Interviewer: The target is the DUF3048 C-terminal domain-containing protein from an unclassified Paenibacillus.

Target sequence: MKFQLEKYRVSYVYDAESKLYKRYINGDPHKDLDTGEQLTCSNVVILGTEHKVLDDVGRLSVNLEMGGEAILLQQGKVIRGSWIRRADDVIRIIKDNVEVPFYPGKTYFNIVPNKPDFESHIKLE

Starting minibinder: MSEKDVEKIKEALQESLKGINPEINSIIFVIYEYGNKSYEFIFVKAKDKDGKPYWKFEDALELN

Here is the predicted structure of the unmutated complex.
């Protein structure tokens, strides 16, 4: 299974044997700068967010309190829901009014704009 | 994008992330659109000299 942020040429490929998602940029393995090893994780989270321009130099604030649309990839499955975050709390994924827990291991969060809409950034294969 | 622009964007994003307390071994990738280009700002959960967790800036990549 391959999940893409196609506009950004970022992808995740699930490996069922290791139960890990492997991260790619422009079709090449995305490697850790220090270790040289490909970035892998157990959970992939896509967060739709509102970006606010703070000043005339183009600095952005990303709103990580309002919640929004989310996709969670875990165990080879695609879970479509929403995200919430209370002050000083972790980001939580909600589907059908129930929190979806993360699978043990590393979690990679991918923060994308809501514009033009959340789904426009996403492609499943 | 200049180094000066990268530093200013990094600072603003770090402020936005300041209230997030994700688990150890998490990475945050922030898609940042500027002009006709897309960039990815990468933050890794780390600990300071006092053992306090924070989001450490790792890199900024042009994605196109």
């Amino acid at each position: 299974m391959k999940f893409q942020l196609e506009k950004y040429r970022v992808s995740y490929v699930y490996d069922a044997e290791s139960k890990l998602y492997k991260r790619y940029i422009n079709g090449d393995p995305h490697k850790d700068l220090d270790t040289g090893e490909q970035l892998t994780c157990s959970n992939v989270v896509i967060l739709g967010t509102e970006h606010k321009v703070l000043d005339d130099v183009g600095r952005l604030s990303v709103n990580l309190e309002m919640g929004g649309e989310a996709i969670l990839l875990q165990q080879g499955k695609v879970i479509r829901g929403s995200w919430i975050r209370r002050a000083d709390d972790v980001i939580r994924i909600i589907k059908d009014n129930v929190e979806v827990p993360f699978y043990p291991g590393k979690t990679y969060f991918n923060i994308v704009p809501n514009k033009p809409d959340f789904e426009s950034h996403i492609k499943l294969e | 994008m200049s180094e000066k622009d990268v530093e200013k964007i990094k600072e603003a994003l770090q402020e936005s992330l300041k209230g997030i307390n994700p688990e150890i071994n998490s990475i945050i990738f922030v898609i940042y659109e500027y002009g006709n280009k897309s960039y990815e700002f990468i933050f890794v959960k780390a600990k300071d000299k006092d053992g306090k967790p924070y989001w450490k800036f790792e890199d900024a990549l042009e994605l196109n």

Designer: Every statement about binding rests on a prediction for the interface, so structures and outcomes alike are computed rather than measured.

Interviewer: What does I27V do in the binder's first strand?

Designer: It is predicted to be neutral, so the starting design remains the baseline. Like isoleucine, valine forms backbone hydrogen bonds with target Thr107 and Phe109 and rests against Tyr108. The extra carbon seems dispensable.

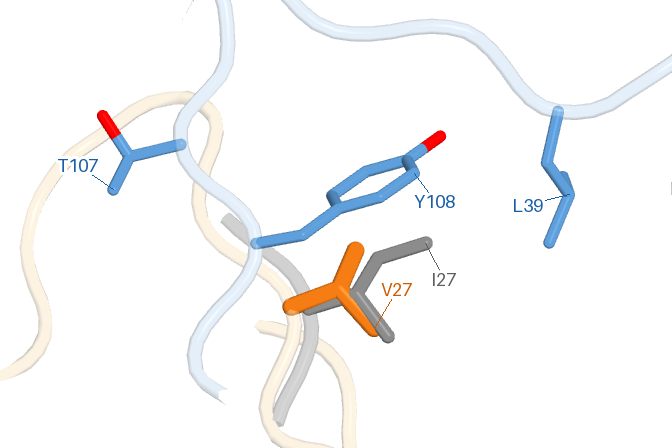
I27V near target Leu39, Thr107 and Tyr108, with the old side chain gray, the new one orange and target residues blue. Dashes in these pictures mark polar contacts in a single prediction; the description keeps to bonds found in a majority of the models.

Interviewer: And G19A, in the first helix?

Designer: Computed binding goes up, and the edit joins the baseline. Glycine offered a backbone hydrogen bond to target Arg85. Alanine instead nestles against target Leu64, Arg85 and Ile91, and bonds to the Ile91 backbone. Its methyl group probably suits this largely nonpolar patch and may steady the helix, though contacts also shift elsewhere.

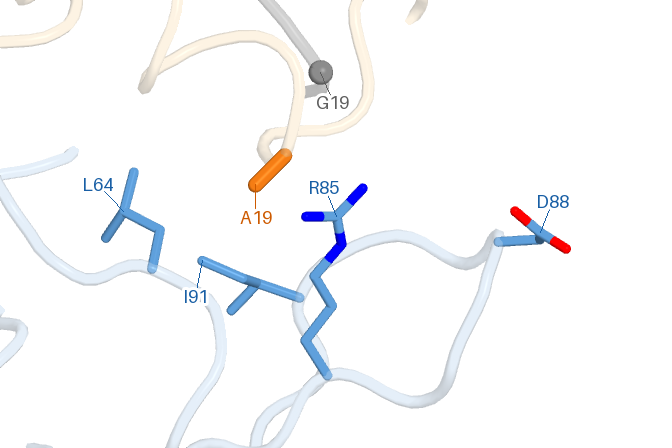
G19A beside target Leu64, Arg85 and Ile91.

Interviewer: How does F29I fare in the first strand?

Designer: It is predicted to be deleterious, so Phe29 stays. Isoleucine preserves the backbone bonds and the contact with target Arg23, but loses target Leu39, Tyr108 and Asn110. The aromatic ring apparently spans a surface that the smaller, branched side chain cannot.

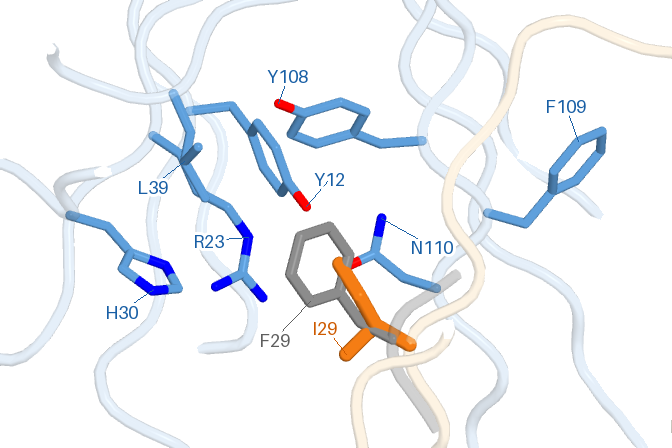
F29I with target Arg23, Leu39, Tyr108 and Asn110.

Interviewer: Back in the helix, what about A19V?

Designer: Computed binding is about the same, and the baseline keeps alanine. Valine still meets target Leu64 and Arg85 but gives up both the packing and the hydrogen bond with Ile91, which suggests that neither is essential.

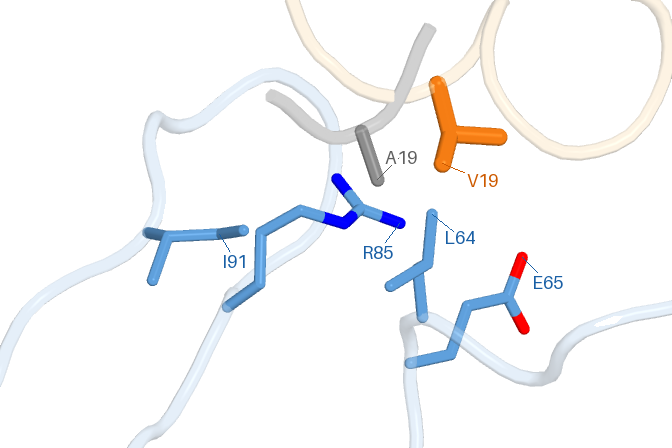
A19V near target Leu64, Arg85 and Ile91.

Interviewer: What happens with I20M, in the loop after the helix?

Designer: It is predicted to be harmless, but is not carried forward. Methionine retains isoleucine's contact with target Phe109 and also reaches Leu64 and Ile91. Meanwhile binder Ala19 loses target Leu64, so the packing may simply be redistributed.

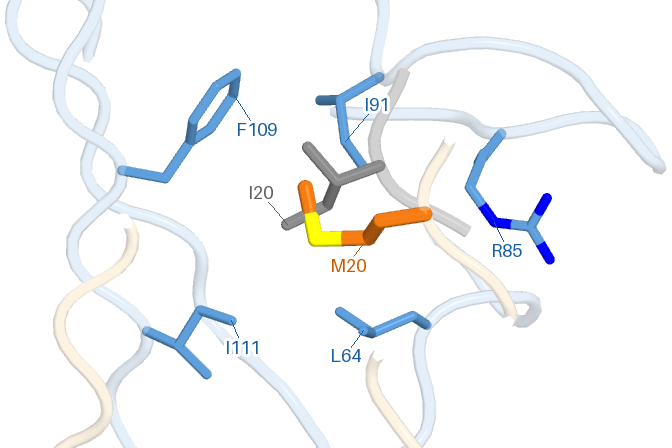
I20M among target Leu64, Ile91 and Phe109.

Interviewer: And S16A, in the helix?

Designer: The design is more likely to bind, by the model, and the baseline becomes S16A/G19A. Serine hydrogen-bonded to the backbone of target Val62, whereas alanine only grazes Ser61, Val62 and Leu64. Binder Ala12 also picks up target Leu54. Alanine's preference for helices, or easier burial of a nonpolar group, may outweigh the lost bond.

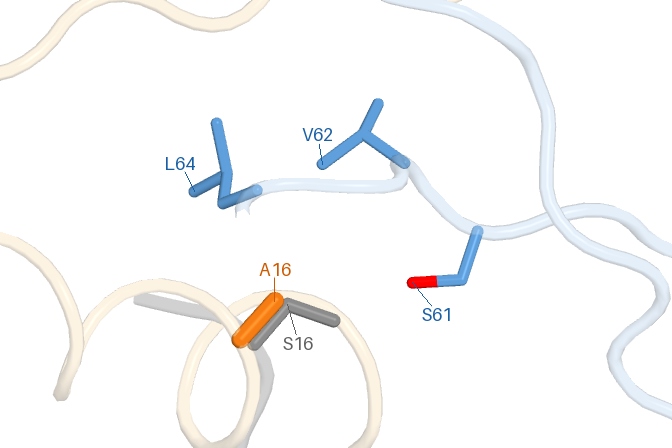
S16A beside target Ser61, Val62 and Leu64.

Interviewer: What does L17W do, one residue along?

Designer: Computed binding goes down sharply, and Leu17 stays. Leucine lightly brushes target Leu64 and Ile111, while tryptophan finds no consistent partner. Binder Ile28 also loses target Phe109, and binder Tyr32 its hydrogen bond to target Leu60. The bulky ring may disturb how the binder's helix sits against its own strand.

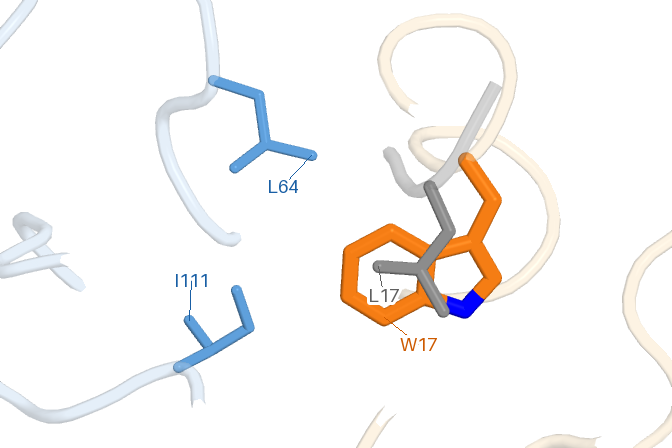
L17W with target Leu64 and Ile111.

Interviewer: How about S26I, in the loop before the first strand?

Designer: That edit is predicted to be harmful and is dropped. Serine hydrogen-bonds to the backbone of target Thr107 and touches Phe109. Isoleucine touches both but has no hydroxyl to make that bond. A small polar residue seems to fit better, even though new hydrogen bonds appear elsewhere.

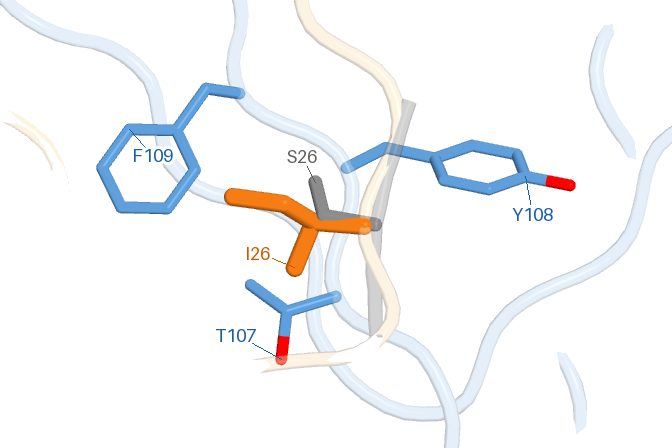
S26I near target Thr107, Tyr108 and Phe109.

Interviewer: And E40L, in the second strand?

Designer: By the model, the design is far less likely to bind, so Glu40 stays. Its salt bridge with target Arg23 disappears, and leucine hardly reaches Arg23 or Ile25. No other contacts change, which points to the charge pair as the important loss.

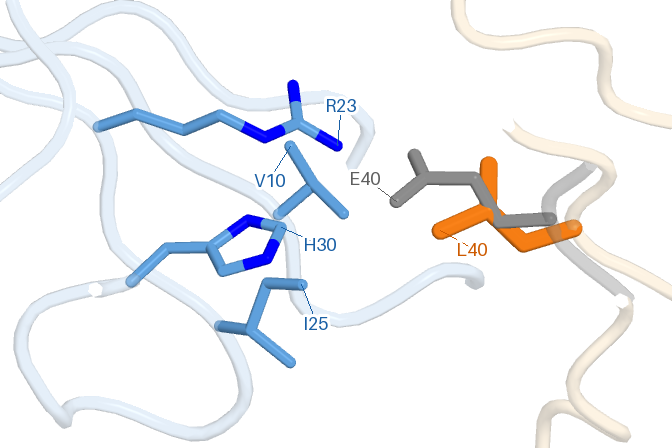
E40L beside target Arg23 and Ile25.

Interviewer: What comes of A16M in the helix?

Designer: Computed binding goes down, and alanine remains. Methionine presses against target Val62, which alanine only skims, but binder Ala12 loses target Leu54 and binder Lys8 sits near the similarly charged target Arg59. The longer side chain may nudge the helix. Together with the serine result, this suggests a site for something small and nonpolar.

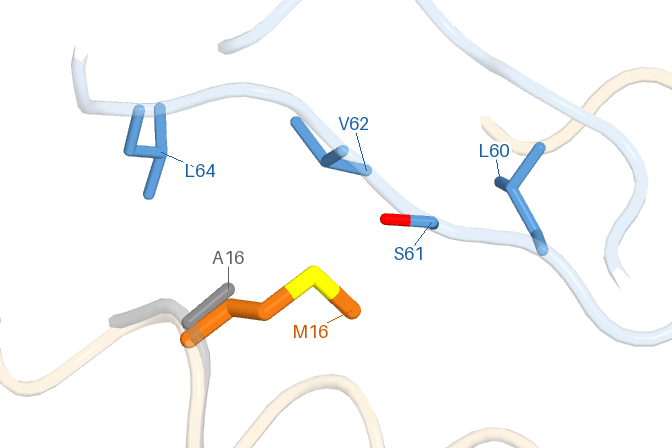
A16M with target Ser61, Val62 and Leu64.

Interviewer: What about L13W, a helical turn earlier?

Designer: It is predicted to be deleterious and is left out. Leucine contacts target Val62, and tryptophan adds His51, Leu64 and Ile111. However, neighboring helix contacts rearrange, and binder Tyr32 loses its bond to the backbone of target Leu60. Making room for the ring may cost more than the added packing returns.

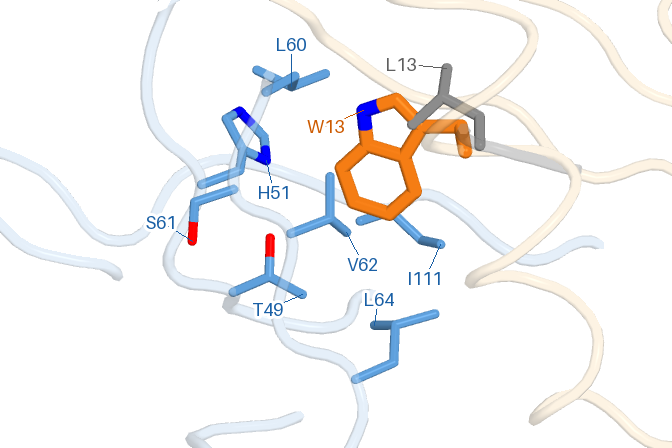
L13W among target His51, Val62, Leu64 and Ile111.

Interviewer: And K4E, near the start of the helix?

Designer: Computed binding holds roughly level, so the baseline is unchanged. A negative charge could in principle attract target Arg59, but both lysine and glutamate make only glancing contact with it. This position is probably too peripheral for charge to matter much.

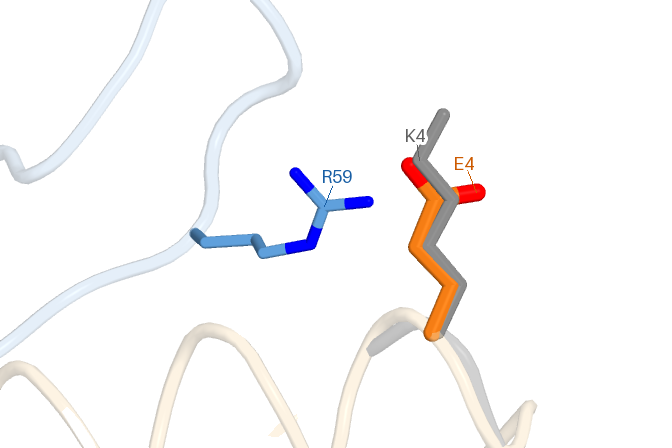
K4E near target Arg59.

Interviewer: How does the E33Y trial go, in the first strand?

Designer: The model makes this design less likely to bind, and Glu33 is retained. Glutamate forms a salt bridge with target Lys7, hydrogen-bonds to Tyr8, and lies against Tyr8 and Pro113. Tyrosine keeps only the Tyr8 packing, which apparently cannot replace the polar interactions.

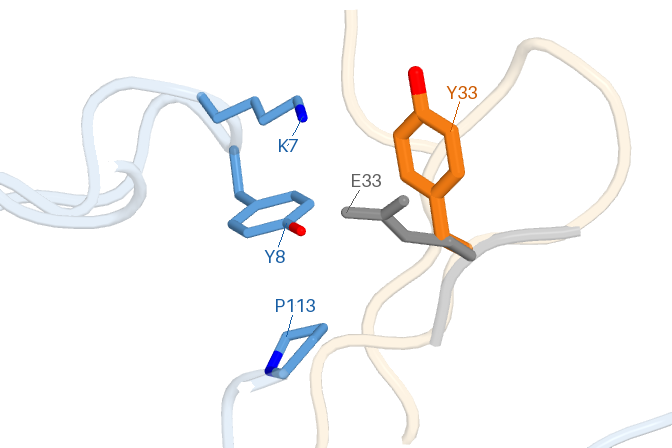
E33Y beside target Lys7, Tyr8 and Pro113.

Interviewer: What does A19P do at the end of the helix?

Designer: It is predicted to be harmful, so Ala19 stays. Proline touches only target Arg85, losing Leu64 and Ile91, and has no amide hydrogen to donate. Since valine loses the Ile91 bond without a clear penalty, the likelier causes are the missing Leu64 contact or proline's constraint on the backbone.

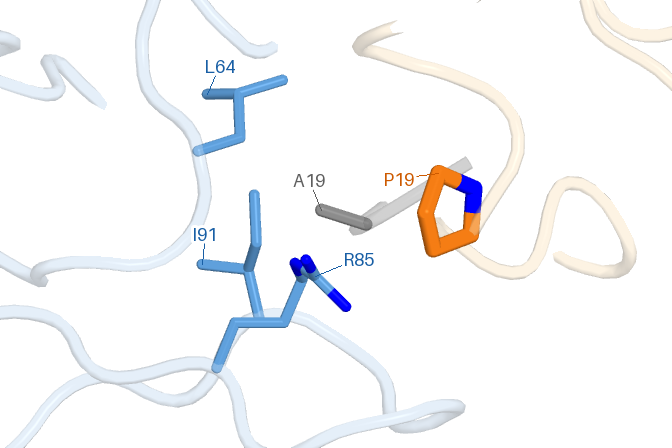
A19P with target Leu64, Arg85 and Ile91.

Interviewer: And I31Y, in the first strand?

Designer: The edit is predicted to be neutral and is not adopted. Tyrosine keeps isoleucine's backbone bond with target Ile111 and its contacts with Tyr8 and Val112, while trading Pro113 for a hydrogen bond to Arg23. Binder Phe29 also loses target Leu39, so gains and losses may cancel.

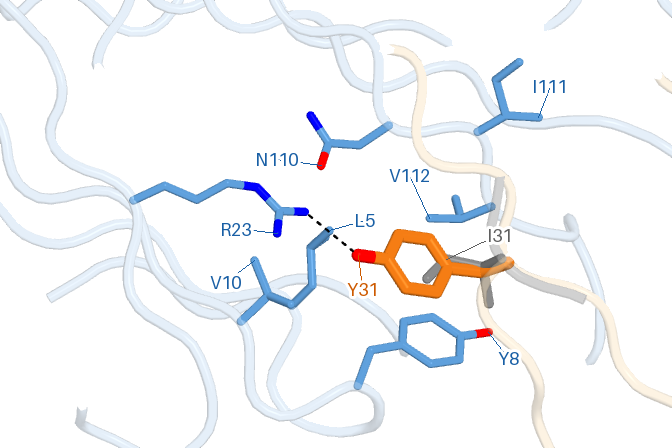
I31Y near target Tyr8, Arg23, Ile111 and Val112.

Interviewer: What about I28L, in the same strand?

Designer: Computed binding goes down steeply, and Ile28 stays. The local contacts don't explain it, because leucine keeps target Phe109 and adds Ile111. Farther away, binder Ala19 separates from target Ile91 and binder Ala12 from target Leu54. Isoleucine branches close to the backbone, which favors strands, so it may help hold the binder's shape.

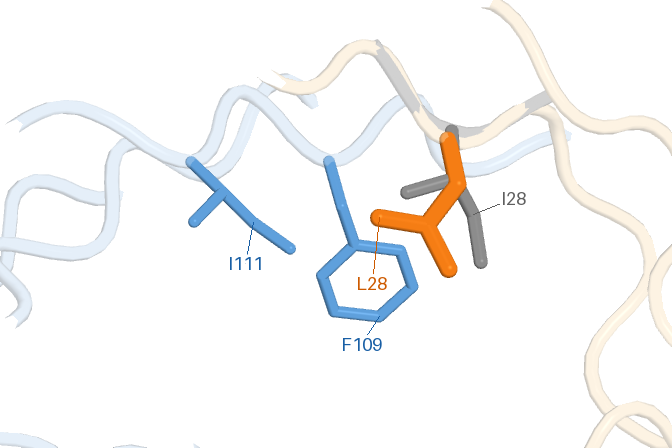
I28L beside target Phe109 and Ile111.

Interviewer: And N25D, in the loop before that strand?

Designer: It is predicted to be harmless, with no clear gain, so Asn25 remains. Both residues make a backbone hydrogen bond with target Thr107. Aspartate also touches target Lys106 but forms no salt bridge, which may be why its charge adds little.

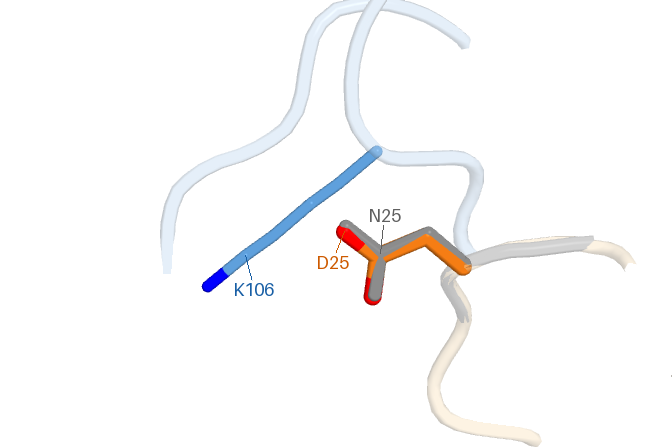
N25D near target Lys106.

Interviewer: Which design comes out best overall?

Designer: S16A/G19A, which is predicted to bind better than the start and has a confidently modelled interface.

Final sequence: MSEKDVEKIKEALQEALKAINPEINSIIFVIYEYGNKSYEFIFVKAKDKDGKPYWKFEDALELN

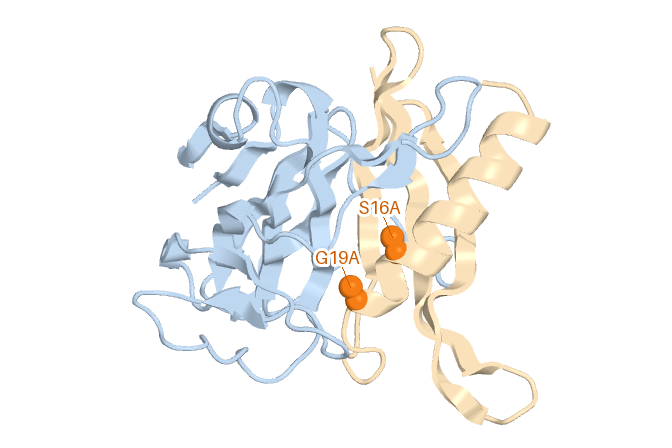
The final complex, with the target pale blue, the binder pale orange and the S16A/G19A side chains as orange spheres.

Interviewer: So what does this target want from a binder?

Designer: The predictions favor a binder strand, from Ile27 to Ile31, whose backbone pairs with target Phe109 and Ile111. Along it they prefer isoleucine at 28 and phenylalanine's broad ring at 29, while tolerating valine at 27 and tyrosine at 31. They also favor polar anchors: binder Glu40 facing target Arg23, binder Glu33 facing target Lys7 and Tyr8, and binder Ser26 bonding to the backbone of target Thr107.

On the binder's helix, they favor small nonpolar residues, with alanine at 16 and alanine or valine at 19. They argue against tryptophan at 13 or 17, methionine at 16, proline at 19, and swapping the polar anchors for greasy or aromatic side chains. Extra contact alone does not reliably raise computed binding, so a side chain should fit its site without displacing its neighbors.